The target, a bacterial GxxExxY protein: MILYTEIMIQIIQAKLSYKLVGLCFQVHNELGRFCREKQYSDLLETLLLEYNIRFHKEVFIDNETRSNKPDYIIEDTIIIDLKAKRVITKEDYYQMQRYLKNSNIQLGIIVNFRDSFLKPKRVINTSFNHS

The starting antibody Fv: VH: QVQLVQSGAEVKKPGSSVKVSCKASGYTISKSVLHWVRQAPGQGLEWIGYISLLFGETEYNQKFKDKATITADESTNTAYMELSSLRSEDTAVYYCARLSYTVSYWGQGTLVTVSS VL: DIQMTQSPSTLSASVGDRVTITCSASSSIWANHWYQQKPGKAPKLLIYTTDKLASGVPARFSGSGSGTEFTLTISSLQPDDFATYYCHQINSDSSTFGQGTKVEVK

Modelled complex:
């Protein structure tokens, strides 16, 4: 189930996720690893606009505050969270899973720009409902 | 510092073709999306298409799919648009543009005149 | 594809006037952009993503709207503002300009 679901997500979202990851690599190459999260998100946002990729920034899911929502929802099909910290933790994955479930989106990507070589982490919504 | 410099005006006969160049400076075209837009005399702006070298994509307005071909040469930092089977209604100023959404960069325009 | 229809096609105004130009999309769009063009010059971005001013654009310009209806407003027309204005939409596989609105001296 999990492996099959991962293959199906890659097939369905392959083009968009490939583009999105490519833009993240461009951000990392341009800014390096020691900038603040806002610097990475500002540049990514500019690239999303230039490449005609629709997005919603900091979408409220419920009565949650601004600090407790995903960074971006891309084309209503991918959630991306940008990090600039030493280590991605299990709590980061659990948070992404909550975002995916609450928004009913199939694929999340966590990107930590502090890494020497960018290693985007894919998170699959185990509760995704097809509409 | 970003500049788009286009090739000079052209006068062409019906049925021939033309290739307009757009040389970029101040940035690398492989890291952007470059659009082509035309404007017939006294008329509005009409989108032709774009090229994205980073993702290997070209897209065209359906009206121009059999008329225009957009290419680019990374080694010279130059994009091209070729128009085929020219007709008098193809007389227009042709622009290349980088639409960055916080600021736009446009070439100076290339007048293509199609007359017998 | 999505058509963008501007109103009016031509507008006569005096310096100091409040000018409003509308743009209707044939179906809902994510965002609308506005360009200014003067004779013999390339277009210049004024408003991006419906309501954000492009770099160097005076605050007298503003944009609003959502869905299919969008508006460009010039709060107090200046001599530099006599020009043609285009609304614009773009998505992953198409782009459309409105037919233009010429703002001319009354």
């Amino acid at each position: 189930m999990i492996l099959y679901t991962e293959i199906m997500i890659q097939i369905i979202q392959a083009k968009l996720s490939y583009k999105l990851v490519g833009l993240c690599f461009q951000v990392h190459n341009e800014l390096g690893r020691f900038c603040r999260e806002k610097q990475y998100s500002d540049l990514l946002e500019t690239l999303l606009l230039e490449y005609n990729i629709r997005f919603h920034k900091e979408v409220f899911i419920d009565n949650e505050t601004r600090s407790n929502k995903p960074d971006y929802i891309i084309e209503d099909t991918i959630i991306i969270d940008l990090k600039a910290k030493r280590v991605i933790t299990k709590e980061d994955y659990y948070q992404m899973q909550r975002y995916l479930k609450n928004s009913n989106i199939q694929l999340g990507i966590i990107v930590n720009f502090r890494d020497s070589f960018l290693k985007p982490k894919r998170v699959i919504n185990t509760s995704f409902n097809h509409s | 510092q970003v500049q788009l410099v286009q090739s000079g005006a052209e006068v062409k006969k019906p049925g021939s073709s033309v290739k307009v160049s757009c040389k970029a400076s101040g940035y690398t075209i492989s890291k952007s999306v470059l659009h082509w837009v035309r404007q017939a005399p006294g008329q509005g702006l009409e989108w032709i298409g774009y090229i994205s070298l980073l993702f290997g994509e070209t897209e065209y307005n359906q009206k121009f799919k059999d008329k225009a071909t957009i290419t680019a040469d990374e080694s010279t930092n130059t994009a091209y648009m070729e128009l085929s089977s020219l007709r008098s209604e193809d007389t227009a100023v042709y622009y290349c543009a980088r639409l960055s959404y916080t600021v736009s960069y446009w070439g100076q325009g290339t007048l293509v005149t199609v007359s017998s | 594809d999505i058509q963008m229809t501007q109103s009016p096609s031509t507008l006569s105004a005096s310096v100091g006037d409040r000018v409003t130009i509308t743009c209707s999309a044939s179906s809902s769009i994510w965002a609308n952009h506005w360009y200014q063009q003067k004779p013999g010059k390339a277009p210049k971005l004024l408003i991006y993503t419906t309501d954000k001013l492009a770099s160097g654009v005076p605050a007298r310009f503003s944009g609003s709207g959502s869905g299919t209806e969008f508006t460009l407003t010039i709060s107090s027309l200046q001599p530099d503002d006599f020009a043609t204005y285009y609304c614009h939409q773009i998505n992953s596989d198409s782009s459309t300009f409105g037919q233009g609105t010429k703002v001319e001296v009354k």

The site comprised helical residues between Lys15 and Gln26, the stretch from Leu49 to His56, and loop residue Glu75. Numbering is sequential along each chain; antibody residues are marked VH or VL, and unmarked residues belong to the target. Initially, the VH loops gathered around Glu50 and Tyr51, VH Glu57 paired with Lys15 and Lys19, and VL Trp30 lay against Leu49, Arg54 and Phe55. All structures and outcomes were computational predictions, with no experimental confirmation.

In round 1, mutation of VH tyrosine 101 to asparagine left predicted affinity about the same. The CDR-H3 tyrosine had rested against Leu49 and Glu50, whereas asparagine made no lasting contact, suggesting that the ring contributed little at this stage. The starting design remained the current lead.

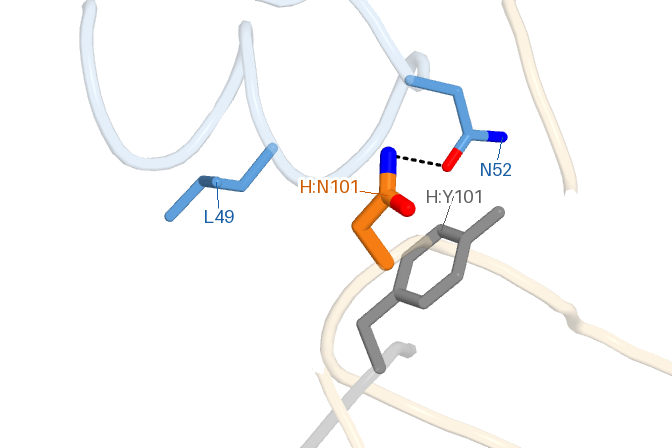
VH tyrosine 101 (gray) to asparagine (orange), with target Leu49 and Asn52 (blue) and the old binder overlaid on the new pose. The close-ups each come from a single predicted structure, whose polar contacts are dashed; some don't hold up in repeat predictions, and the text doesn't count them.

Round 2 changed VL isoleucine 90 to tyrosine, and predicted affinity fell. Both side chains reached Asn52 from CDR-L3, so the contacts did not explain the loss. Isoleucine stayed.

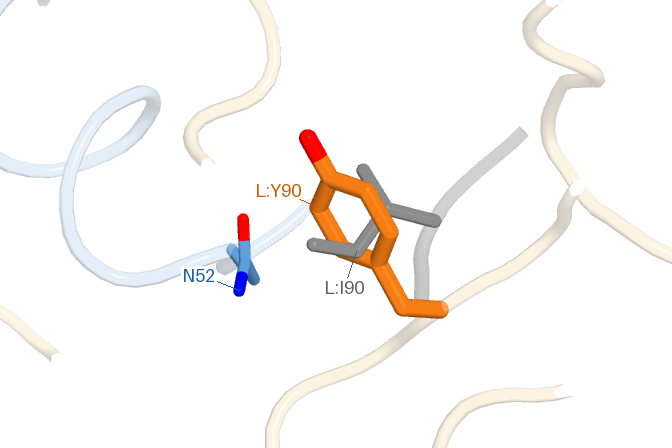
VL isoleucine 90 to tyrosine, with target Asn52.

Mutation of VH tyrosine 50 to asparagine, in round 3, was predicted to be neutral and was not kept. This CDR-H2 position lost a glancing contact with Asn52, and the salt bridge from VH Glu57 to Lys15 also disappeared. Neither seemed essential.

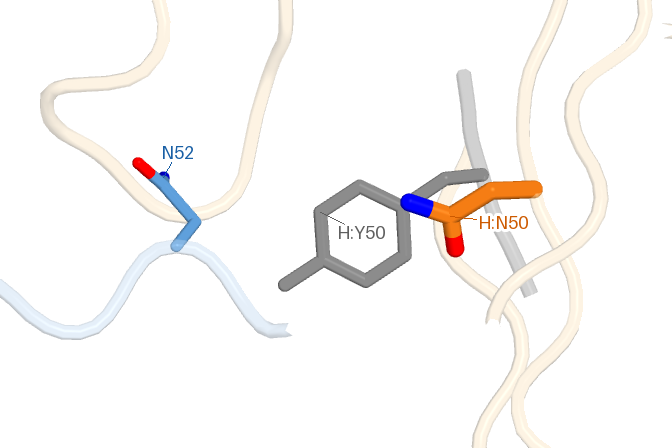
VH tyrosine 50 to asparagine, with target Asn52.

In round 4, changing VH leucine 54 to isoleucine was expected to reduce affinity, and leucine was retained. Both isomers met Tyr51 from CDR-H2. Branching nearer the backbone may have fitted less well, although the contacts showed no clear difference.

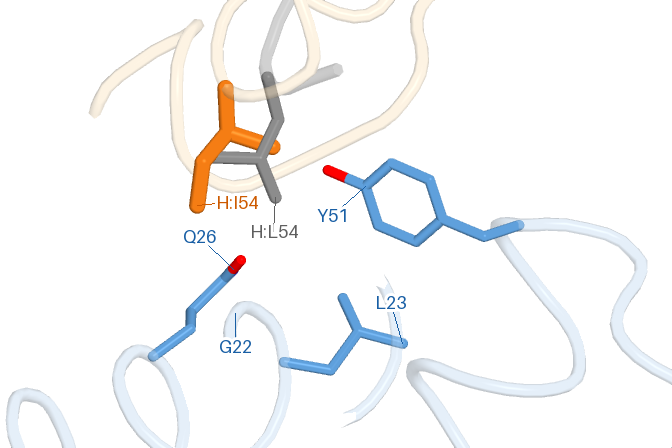
VH leucine 54 to isoleucine, with target Gly22, Leu23, Gln26 and Tyr51.

Round 5 mutated VL asparagine 91 to threonine; the variant was predicted to bind better and became the current lead. Either residue at this CDR-L3 position only grazed Asn52, leaving the gain unexplained.

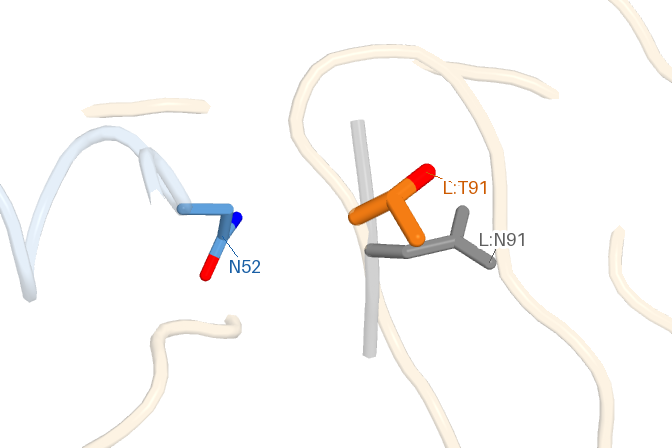
VL asparagine 91 to threonine, with target Asn52.

For VH serine 32 to glycine, in round 6, predicted affinity held steady, and serine stayed. The hydrogen bond from the CDR-H1 backbone to Tyr51 survived, consistent with an interaction that needed no antibody side chain.

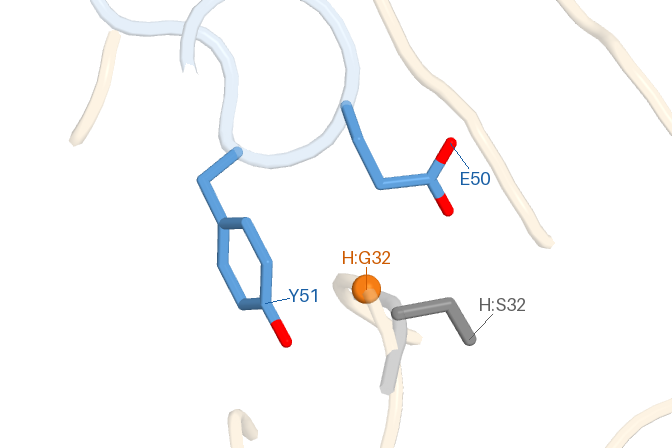
VH serine 32 to glycine, with target Glu50 and Tyr51.

Round 7, VH leucine 54 to valine, gave a predicted loss and was discarded. In the current lead, leucine touched both Gln26 and Tyr51, while the shorter valine scarcely reached Tyr51. Together with round 4, this suggested that leucine's shape mattered beyond its hydrophobicity.

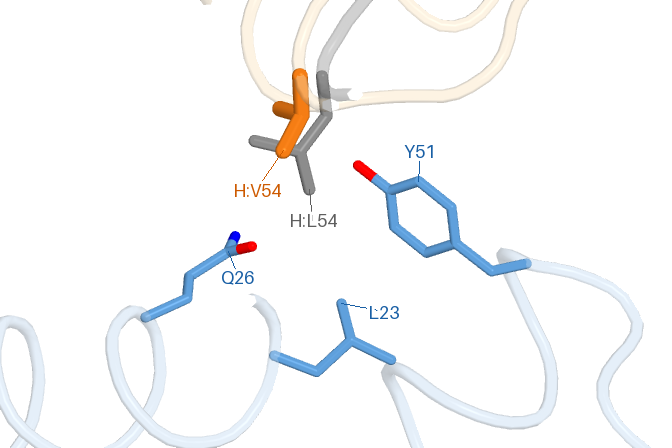
VH leucine 54 to valine, with target Leu23, Gln26 and Tyr51.

Round 8 changed VL serine 92 to methionine, and predicted affinity rose. Methionine preserved the main-chain hydrogen bond between CDR-L3 and Asn52 and added contacts with Leu16, Ile53 and Glu75. Its long, flexible side chain probably covered nonpolar surface beyond serine's reach. Elsewhere, VH Ser32 settled against Glu50, and VL Asp93 formed a salt bridge with Lys15. This variant became the current lead.

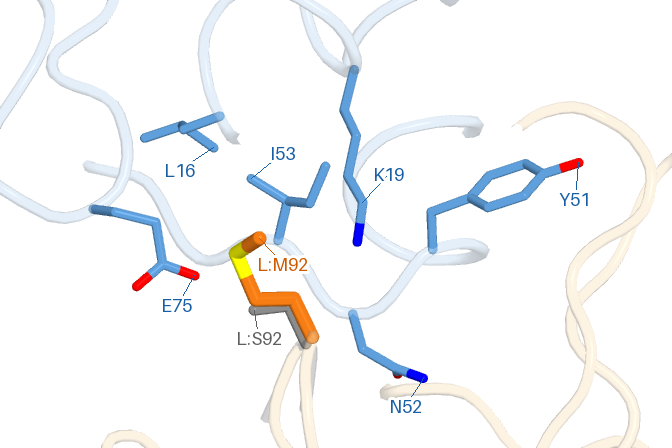
VL serine 92 to methionine, with target Leu16, Lys19, Tyr51, Asn52, Ile53 and Glu75.

In round 9, VL methionine 92 to glutamate had a negative predicted effect. Glutamate paired with Lys19 but gave up the contacts with Leu16, Ile53 and Glu75 and the main-chain bond to Asn52; VH Ser32 also parted from Glu50. The salt bridge apparently could not compensate, and methionine was kept.

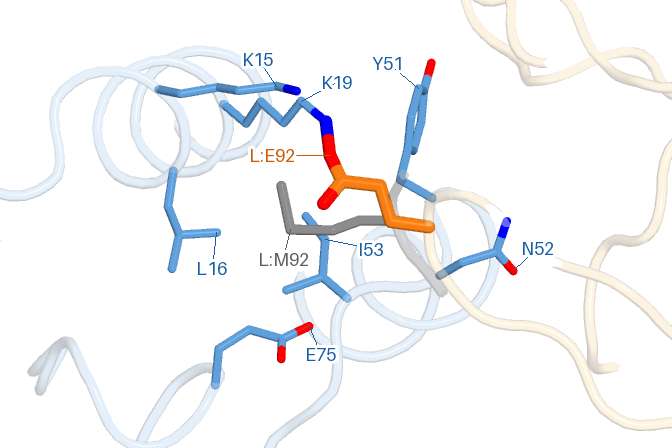
VL methionine 92 to glutamate, with target Lys15, Leu16, Lys19, Tyr51, Asn52, Ile53 and Glu75.

Round 10 repeated VH tyrosine 101 to asparagine, and this variant was predicted to bind worse than the current lead. By then the tyrosine lay against Leu49, Asn52, Ile53 and Arg54, with backbone hydrogen bonds to Leu49 and Asn52. Asparagine bonded only to Asn52, and VH Leu99 lost its backbone bond to that residue. The tyrosine, which stayed, had a broader footprint than in round 1, probably explaining the different outcome.

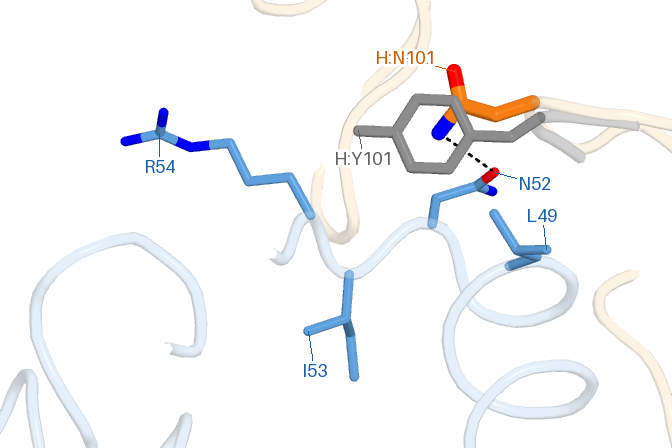
VH tyrosine 101 to asparagine, with target Leu49, Asn52, Ile53 and Arg54.

Mutation of VL isoleucine 90 to serine, in round 11, was expected to reduce affinity and was dropped. A hydrogen bond replaced the packing against Asn52, and VH Ser30 lost its backbone bond to Tyr51. New contacts from VH Phe55 to Gly22, VH Tyr101 to the Asn52 backbone and VL Met92 to Lys19 were apparently insufficient. With tyrosine also disfavored, the position seemed to suit a medium-sized aliphatic residue.

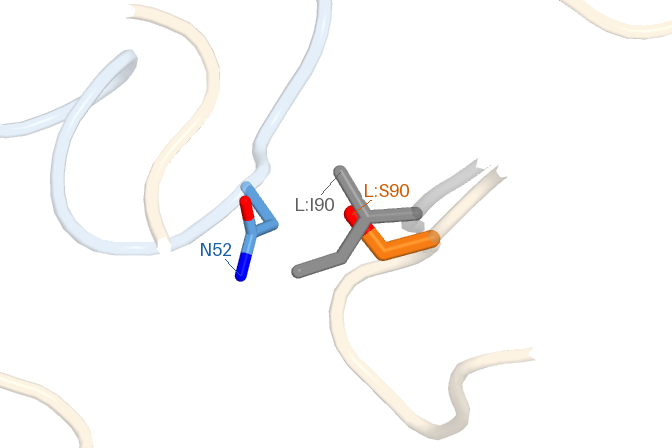
VL isoleucine 90 to serine, with target Asn52.

Round 12, VL aspartate 93 to tyrosine, made no appreciable difference to predicted affinity, so aspartate remained. Tyrosine found no stable partner, and both the CDR-L3 salt bridge to Lys15 and the contact between VH Ser32 and Glu50 vanished. As in round 3, a bridge to Lys15 appeared dispensable.

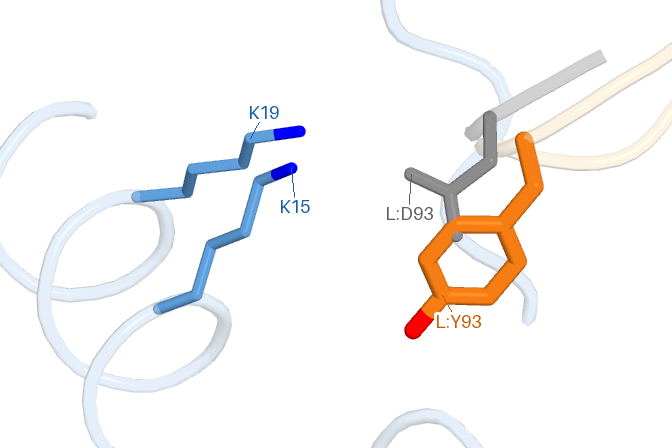
VL aspartate 93 to tyrosine, with target Lys15 and Lys19.

In round 13, VH serine 52 to aspartate had a neutral predicted effect and was not adopted. Aspartate made fuller contact with Tyr51 than the CDR-H2 serine had, and VH Phe55 reached Gly22. The cost of partly burying a charge may have offset these additions.

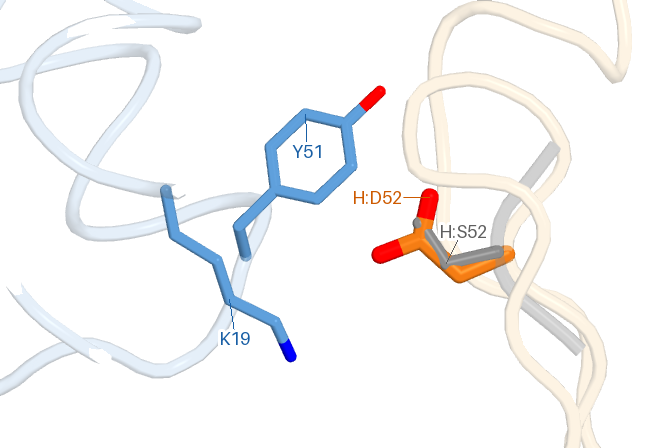
VH serine 52 to aspartate, with target Lys19 and Tyr51.

Round 14 changed VH serine 100 to aspartate, and predicted affinity fell sharply. The CDR-H3 serine had sat against Glu50, whereas aspartate held no persistent contact. The backbone bonds from VH Ser30 to Tyr51 and from VH Tyr101 to Leu49 were lost, as was the contact of VH Ser32 with Glu50. Repulsion between the carboxylates plausibly disturbed both loops. The current lead was unchanged.

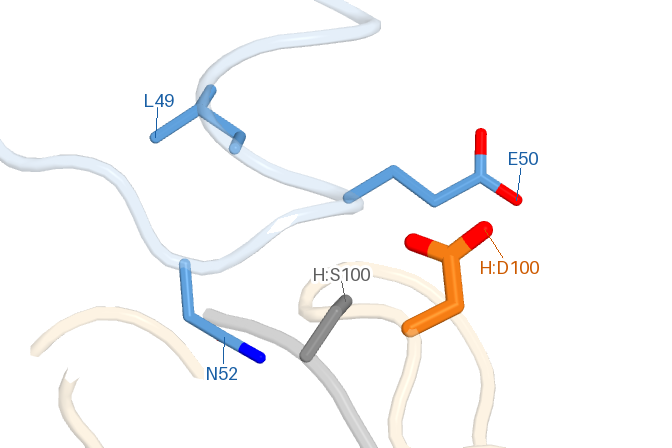
VH serine 100 to aspartate, with target Leu49, Glu50 and Asn52.

In round 15, VH serine 32 to aspartate produced a predicted loss and was rejected. Its backbone bond to Tyr51 persisted, while a neighboring one shifted from VH Ser30 to VH Lys31. Where serine had touched Glu50, aspartate placed a like charge nearby. Since glycine had been tolerated, repulsion was a likelier cause than loss of the hydroxyl.

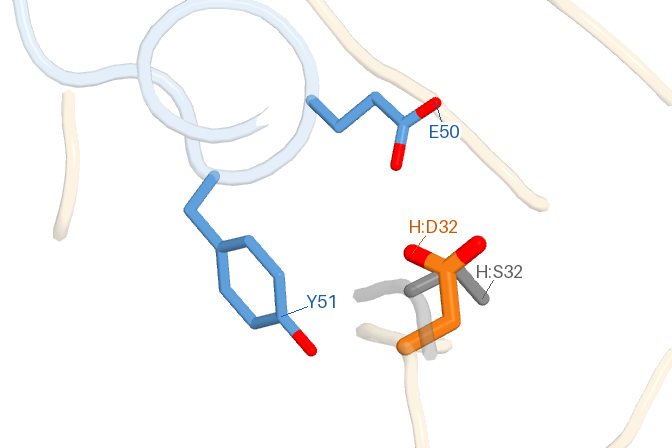
VH serine 32 to aspartate, with target Glu50 and Tyr51.

The best design overall carried VL asparagine 91 to threonine and VL serine 92 to methionine. It was predicted to bind better than the start, with a confidently modelled interface.

Its sequence: VH: QVQLVQSGAEVKKPGSSVKVSCKASGYTISKSVLHWVRQAPGQGLEWIGYISLLFGETEYNQKFKDKATITADESTNTAYMELSSLRSEDTAVYYCARLSYTVSYWGQGTLVTVSS VL: DIQMTQSPSTLSASVGDRVTITCSASSSIWANHWYQQKPGKAPKLLIYTTDKLASGVPARFSGSGSGTEFTLTISSLQPDDFATYYCHQITMDSSTFGQGTKVEVK

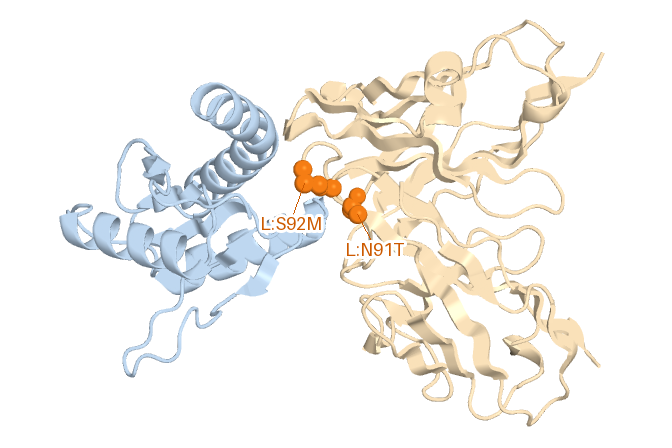
The final complex, with the target pale blue, the antibody pale orange and the mutated side chains as orange spheres.

Overall, the predictions favored backbone hydrogen bonds to Leu49, Tyr51 and Asn52, surrounded by well-fitted hydrophobic side chains. These included leucine at VH 54 against Tyr51, tyrosine at VH 101 across Leu49 and Asn52 to Arg54, isoleucine at VL 90 beside Asn52, and methionine at VL 92 reaching Leu16 and Ile53. Threonine was preferred at VL 91 for unclear reasons, while VH Phe55 and VL Trp30 supplied broad aromatic contacts but were never varied. Near Glu50, which paired with VH Arg98, the predictions favored small, uncharged residues at VH 32 and VH 100. They argued against acidic residues at those positions, against β-branched residues at VH 54, and against trading the nonpolar contacts of VL 90 or VL 92 for a hydrogen bond or salt bridge.